# Minibinder mutations against an 8-oxo-dGTP diphosphatase

A tryptophan on a strand stood out in this binding site, among valines, phenylalanines and many acidic side chains. The target was an 8-oxo-dGTP diphosphatase from the bacterial candidate phyla, and the binder was a three-helix miniprotein of 68 residues. All structures and outcomes here were computed rather than measured, so real binding may differ.

Target sequence: MGEDSLKVDVVVAVIMNSEGKILLQKRNDPNFPESHGKWEFPGGAVDDGESKEEALQRECREEIDCSVVIERALPKSQKRTWASTAGEQVPVEVYGYECRLAPGSVPKPSNIEVAEIGWFNKEDTQRLDTLPGIVDFLDQIYR

Starting binder: NELEEFRKLLAKAIEYLKSKGVSSERIARLAAQLLKKVARKGGEGTLEDYRRAVRKFMIRAEARRRPQ

This is the structural model for those sequences.
């Protein structure tokens, strides 16, 4: 415990169905207009004492009421920096996972942070108002 | 009392996060984790330790709110 680390690891689930469509969720984040109402992958920050895979399952359960089958970790993470509420520059690294829903799952918005969900093919995502990082992970799936 | 100041800091942080639309489930989970850590240390933290811990709690609760 020699260093005070503020780095945040974030995991996102790139969930594909049998038709090759991707599950996205619409952010409900009204105090941040630059991101409110934009489409993103399910996911969130990794808590102390949990693995990235554990965080991914927890976030999917919390946000869309589903468990996932993780097919693979996507090879390229995305690095970000954002300001905390105290104005600190916080390093963030986002890790993507290619997933399928666990059999029999019916995803639905499951907390206040998720306004809606939908299944989209690649062409649909080009017409959506998405967070900018979506493309970086989709390029790792549809190559 | 440093522990009393910790409780005040945490309560304010929770109210702030609720006002920003962070889900109650996420807030409760992260707060419970923080409270367990404080209990394990027997409440031996300094005020600076507690400020840092609440700051980290808020950062983690907010992390989902930033663009991917």
């Amino acid at each position: 415990m020699g260093e005070d680390s503020l780095k945040v690891d974030v995991v996102v689930a790139v969930i594909m169905n049998s038709e090759g469509k991707i599950l996205l969720q619409k952010r409900n984040d009204p105090n941040f207009p630059e991101s409110h109402g934009k489409w993103e992958f399910p996911g969130g920050a990794v808590d102390d004492g949990e693995s990235k895979e554990e965080a991914l399952q927890r976030e999917c359960r919390e946000e869309i009421d589903c468990s996932v089958v993780i097919e693979r970790a996507l090879p390229k993470s995305q690095k970000r920096t954002w300001a905390s509420t105290a104005g600190e520059q916080v390093p963030v690294e986002v890790y993507g996972y290619e997933c399928r829903l666990a059999p029999g799952s019916v995803p639905k918005p499951s907390n206040i942070e998720v306004a809606e969900i939908g299944w989209f093919n690649k062409e649909d995502t080009q017409r959506l108002d998405t967070l900018p990082g979506i493309v970086d992970f989709l390029d790792q799936i549809y190559r | 009392n440093e522990l009393e100041e910790f409780r005040k800091l945490l309560a304010k942080a929770i109210e702030y996060l609720k006002s920003k639309g962070v889900s109650s489930e996420r807030i409760a989970r992260l707060a419970a984790q923080l409270l367990k850590k404080v209990a394990r240390k027997g409440g031996e933290g300094t005020l600076e330790d507690y400020r840092r811990a609440v700051r980290k709690f808020m950062i983690r609760a907010e992390a989902r709110r930033r663009p991917q």

Mutations always refer to the binder, and target residues are marked as such.

## Trial 1

Arg55 to Asn and Ile59 to Gln, both in helix 3, gave a poorer predicted binder than the start. Arg55 had formed a salt bridge with target Glu88, while Ile59 had rested against target Leu6 and Val90. The variant could not be placed reliably, perhaps because neutral amides supplied neither the charge nor the hydrophobic surface.

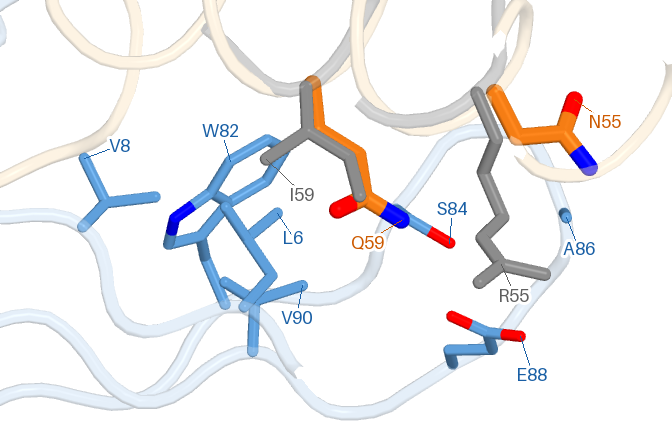
Arg55 to Asn and Ile59 to Gln near target Leu6, Glu88 and Val90, with old side chains gray, new ones orange and target residues blue. The close-ups each come from a single predicted structure, whose polar contacts are dashed; the text counts only contacts that most of the models share.

## Trial 2

Arg26 to Lys in helix 2 and Arg64 to Met in helix 3 left predicted binding about level, and neither was kept. Met64 lay against target Ala45, giving up salt bridges to target Glu40, Glu63 and Glu113. The binder shifted and Lys26 reached the latter two, which may have compensated.

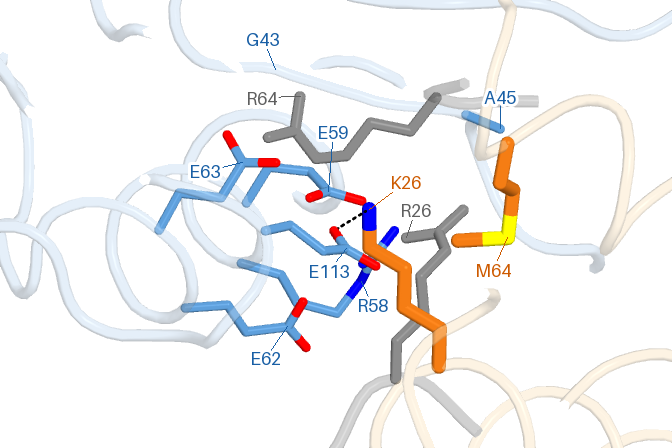
Arg26 to Lys and Arg64 to Met, with target Ala45, Glu59, Glu63 and Glu113.

## Trial 3

Arg29 to Lys in helix 2, with Glu62 to Met and Ala63 to Arg in helix 3, scored below the start. Arg29 had paired with target Asp47 and Glu62, binder Glu62 had touched target Thr85, and Ala63 had sat against target Trp82. No dependable pose emerged, so crowding by the much larger Arg63 was only a possibility.

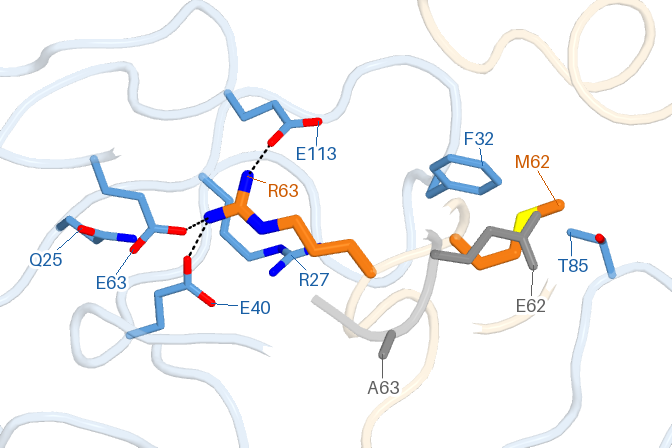
Glu62 to Met and Ala63 to Arg, with target Arg27, Phe32 and Thr85.

## Trial 4

Ser19 to His in helix 1, Arg26 to Trp and Arg64 to Gly were predicted to weaken binding. The binder's placement became uncertain. Removing both arginines took away partners for the target's glutamates, and glycine may also have loosened the end of helix 3.

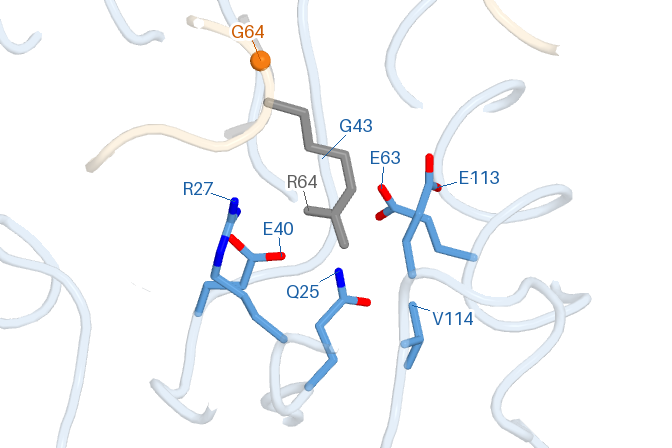
Arg64 to Gly, with target Glu40, Glu63 and Glu113.

## Trial 5

Tyr16 to Asn in helix 1, with Arg52 to Tyr and Glu62 to Asp in helix 3, made little predicted difference. Tyr52 traded a salt bridge with target Asp4 for hydrogen bonds to the backbone of target Asp4 and Leu6. The shorter Asn16 and Asp62 largely let go of target Thr85, possibly cancelling any benefit. The mutations were dropped.

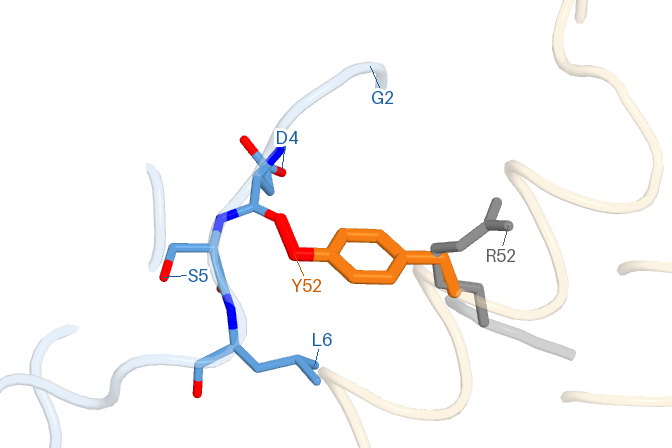
Arg52 to Tyr beside target Asp4, Ser5 and Leu6.

## Trial 6

Ser19 to Ala and, in helix 2, Lys37 to Arg scored about level with the start, which remained the best design so far. Ser19 had only grazed target Asn31, so it probably had little to lose. Arg37 stayed against target Asp48, though without the lysine's salt bridge.

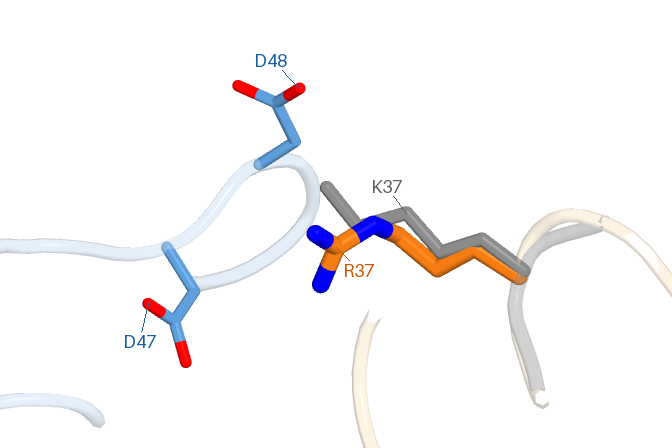
Lys37 to Arg near target Asp47 and Asp48, with the old binder overlaid on the new pose.

## Trial 7

Tyr16 to His, Glu25 to His, Arg64 to Lys and Arg66 to Tyr produced a predicted gain and were all carried forward. His16 hydrogen-bonded to target Thr85, and His25 in helix 2 removed a negative charge from beside target Glu62. Lys64 kept the salt bridges to target Glu40 and Glu63. In the tail, Tyr66 lay against target Phe32 and Trp82 and bonded to the backbone of target Ala83. Reduced repulsion and aromatic packing were both plausible causes, but no mutation was tested alone.

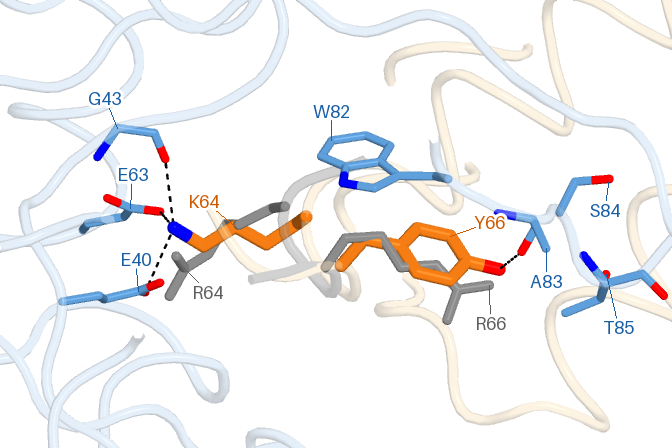
Arg64 to Lys and Arg66 to Tyr, with target Glu40, Glu63, Trp82 and Ala83.

## Trial 8

Ser23 to Asn in the first loop, Arg26 to Lys and Arg60 to Asn in helix 3 roughly matched the best design so far and were not kept. Asn23 added a hydrogen bond to target Glu113, while salt bridges from position 26 to target Glu59 and from position 60 to target Asp48 disappeared. Either the changes balanced or those bridges contributed little.

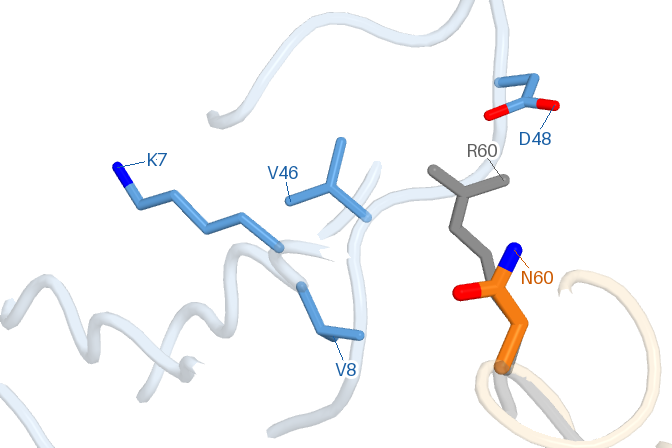
Arg60 to Asn, with target Val8, Val46 and Asp48.

## Trial 9

With Arg29 to Tyr, Lys37 to Gln, Ala63 to Ser and Lys64 to Gln, the modelled interface deteriorated sharply. No reliable pose remained. The replaced basic residues had paired with target Asp47, Glu62, Asp48, Glu40 and Glu63, so lost charge complementarity was a likely cause. Serine also added polarity at a position that had faced target Trp82.

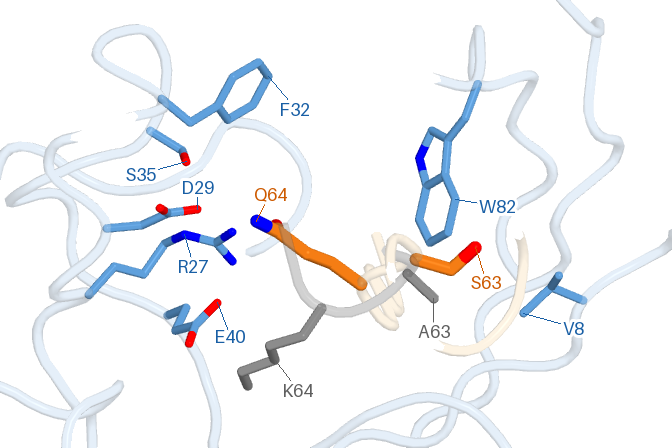
Ala63 to Ser and Lys64 to Gln near target Glu40 and Trp82, with the variant overlaid on the earlier pose.

## Trial 10

Arg55 to Lys and Arg60 to Met made a better predicted binder, which became the best design so far. Lys55 preserved the salt bridge to target Glu88. Met60 exchanged a bridge to target Asp48 for contact with target Val8 and Ala45. Its flexible, nonpolar chain probably suited this hydrophobic patch, which the short Asn60 had hardly reached, although Lys55 may have shared the credit.

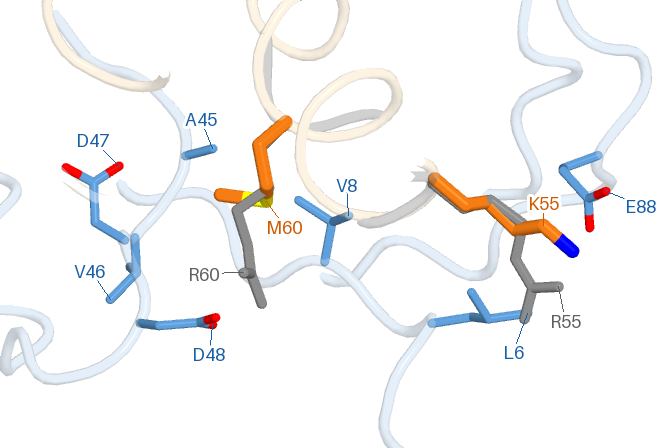
Arg55 to Lys and Arg60 to Met, with target Val8, Ala45, Asp48 and Glu88.

## Trial 11

Gly21 to Glu in the first loop, Arg65 to Asn at the end of helix 3 and Gln68 to Phe in the tail brought a predicted loss. Glu21 gained a hydrogen bond to target Asn31, but Asn65 lost the salt bridge to target Asp29. Phe68 settled against target Val10 and Gly44, without glutamine's hydrogen bond to the backbone of target Phe41. Either missing polar contact could have mattered.

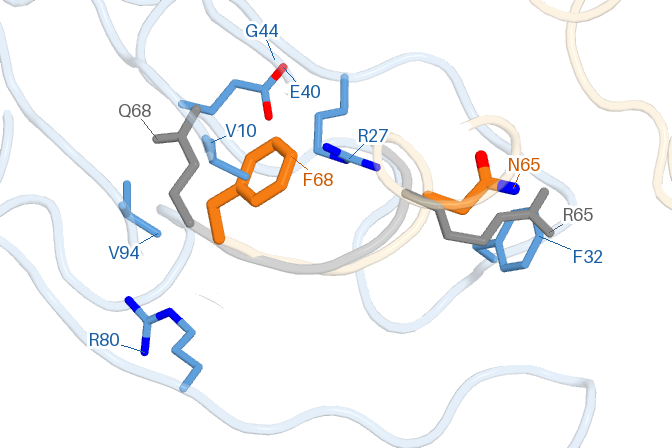
Arg65 to Asn and Gln68 to Phe, with target Val10, Phe32 and Gly44.

## Trial 12

Lys37 to Arg and Arg65 to Lys scored far below the best design so far. Arg37 gained a salt bridge to target Asp48. Lys65 still touched target Phe32 but lost both the bridge to target Asp29 and a backbone hydrogen bond to target Arg27. Since Arg37 had been tolerated in trial 6, position 65 was the likelier cause, suggesting that arginine's reach and broad guanidinium group mattered beyond charge alone.

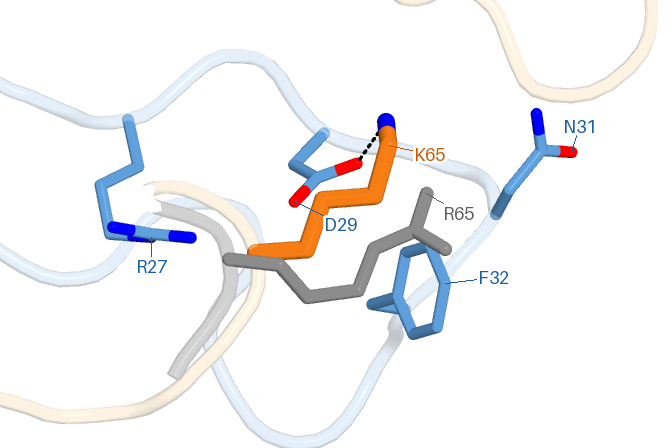
Arg65 to Lys, with target Arg27, Asp29 and Phe32.

## Trial 13

Ala63 to Lys and Gln68 to Tyr were predicted to weaken binding greatly. Lys63 left target Trp82 to pair with target Glu59 and Glu63, and Tyr68 fitted among target Val12, Phe41 and Leu131. Those contacts looked favorable, but binder Arg26 lost its bridge to target Glu59 and binder Arg65 its bridge to target Asp29. The larger side chains may have disturbed established pairings.

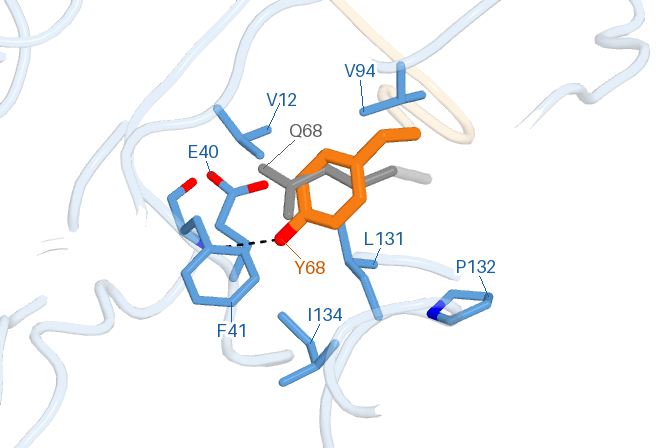
Gln68 to Tyr, with target Val12, Phe41, Val94 and Leu131.

## Trial 14

Ala63 to Val and Arg65 to Leu yielded a poorer predicted binder. Val63 kept contact with target Trp82 and also reached target Val8 and Ala45. Leu65 stayed against target Phe32 but could not pair with target Asp29. The extra hydrophobic contact apparently did not make up for the missing arginine.

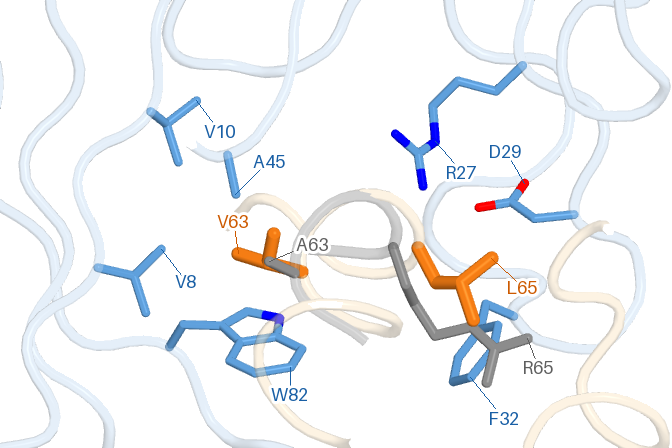
Ala63 to Val and Arg65 to Leu, with target Val8, Asp29, Phe32 and Trp82.

## Trial 15

Arg65 to Lys and Tyr66 to Glu caused a large predicted loss. Lys65 turned from target Asp29 and Phe32 toward target Glu40 and Glu63, while binder Lys64 lost its own bridge to target Glu40, as though the lysines competed. Glu66 scarcely reached target Trp82, where the tyrosine had rested.

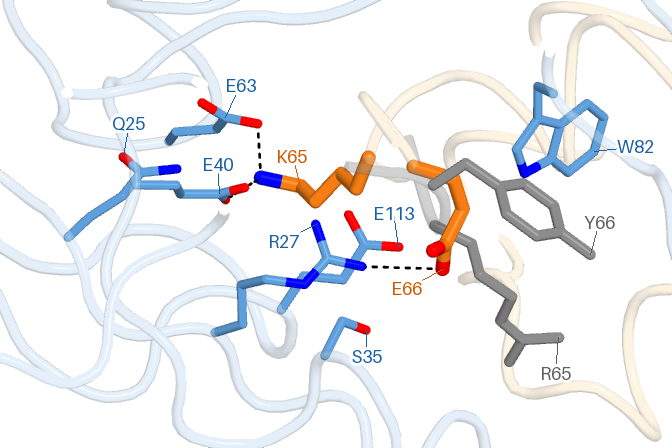
Arg65 to Lys and Tyr66 to Glu, with target Glu40, Glu63 and Trp82.

## Trial 16

Arg26 to Gln, Lys64 to Ser and Gln68 to Phe left predicted binding about unchanged and were not adopted. Positions 26 and 64 lost their salt bridges, and the binder shifted. Binder Arg65 switched from target Asp29 to target Glu40, and Phe68 nestled among target Val10, Val92 and Val94. This alternative arrangement may have offset the losses.

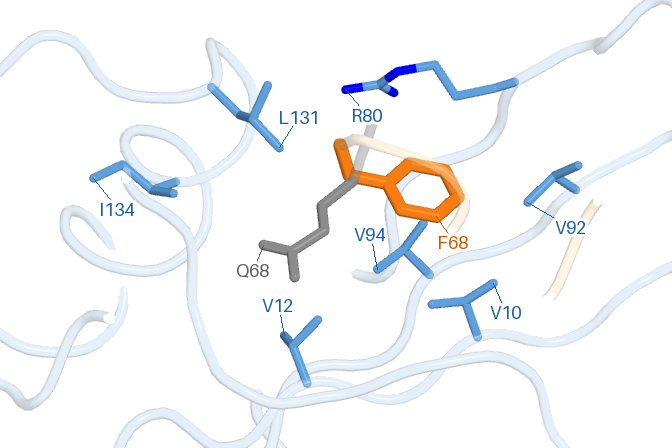
Gln68 to Phe, with target Val10, Val92 and Val94.

## Trial 17

With Ser23 to Ala and, in helix 2, Leu30 to Gln, the modelled interface improved, and both were kept. Ala23 lay against target Glu113 as serine had. Gln30 hydrogen-bonded to target Asp47, which leucine had only brushed, and binder His25 gained a hydrogen bond to target Glu113. An amide probably suited the acidic loop better than leucine, though its effect was not isolated.

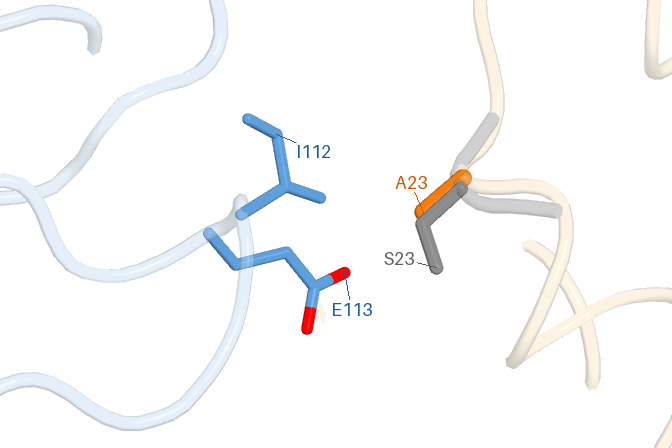
Ser23 to Ala beside target Ile112 and Glu113.

## Trial 18

Ala32 to Gly and Gln33 to Leu in helix 2, with Met58 to Ile in helix 3, scored above the best design so far and were retained. Gly32 made no lasting target contact, and Leu33 touched target Asp47 without glutamine's hydrogen bond. Ile58 settled against target Ala86. Nearby, binder Glu62 gained a hydrogen bond to target Ser84, and binder Lys56 exchanged target Asp48 for the backbone of target Lys7. Helix 3 may have seated better, but the contacts did not clearly explain the gain.

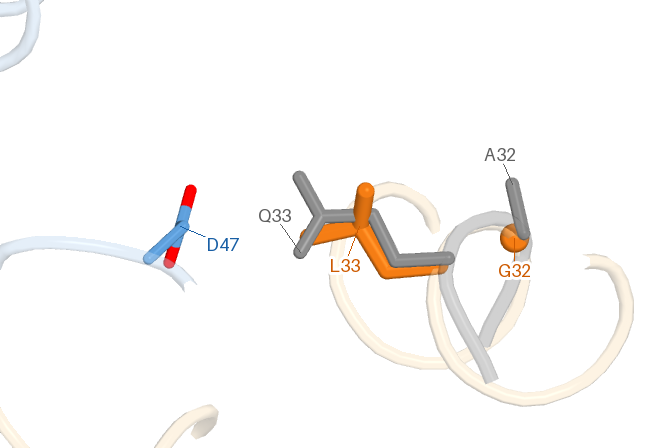
Ala32 to Gly and Gln33 to Leu, with target Asp47.

## The final design and what the target wants

The design from trial 18 was the best overall and a far better predicted binder than the start. It combined the mutations of trials 7, 10, 17 and 18.

Final binder: NELEEFRKLLAKAIEHLKSKGVASHRIARQAGLLLKKVARKGGEGTLEDYRRAVKKFIIMAEAKRYPQ

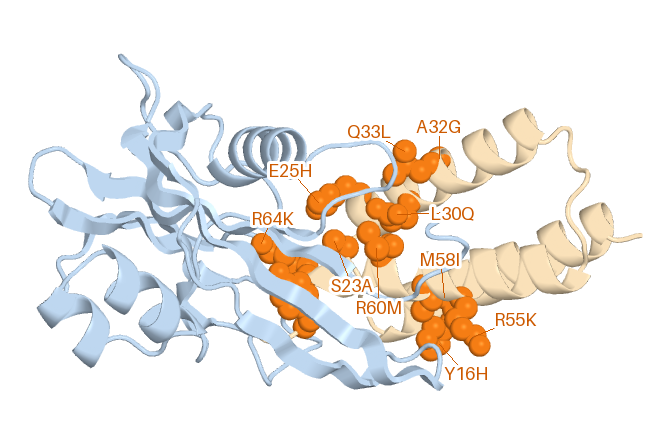
The whole final complex, with the target pale blue, the binder pale orange and side chains that differ from the start as orange spheres.

The predictions favored basic side chains facing the target's acids: Arg26 at target Glu59, Glu63 and Glu113, Arg29 at target Asp47 and Glu50, Lys55 at target Glu88, and Lys64 at target Glu40 and Glu63. The clearest preference was for binder Arg65, beside target Asp29 and Phe32. Every variant that replaced it scored lower, even with lysine.

Along the target's strands and adjoining loops, the predictions favored nonpolar or aromatic residues: Ile58 at target Ala86, Ile59 at target Leu6 and Val90, Met60 at target Val8, and Tyr66 at target Trp82. Hydrogen bonds completed the interface, from His16 and Glu62 to target Thr85, His25 to target Glu113, Gln30 to target Asp47, and Gln68 to the backbone of target Phe41.

The predictions argued against enlarging binder Ala63, stripping the charges from positions 29, 37 and 64 together, and probably leaving an acid at position 25. No variant with an aromatic residue at position 68 gave a gain. Because mutations always came in groups, each of these preferences remained an inference.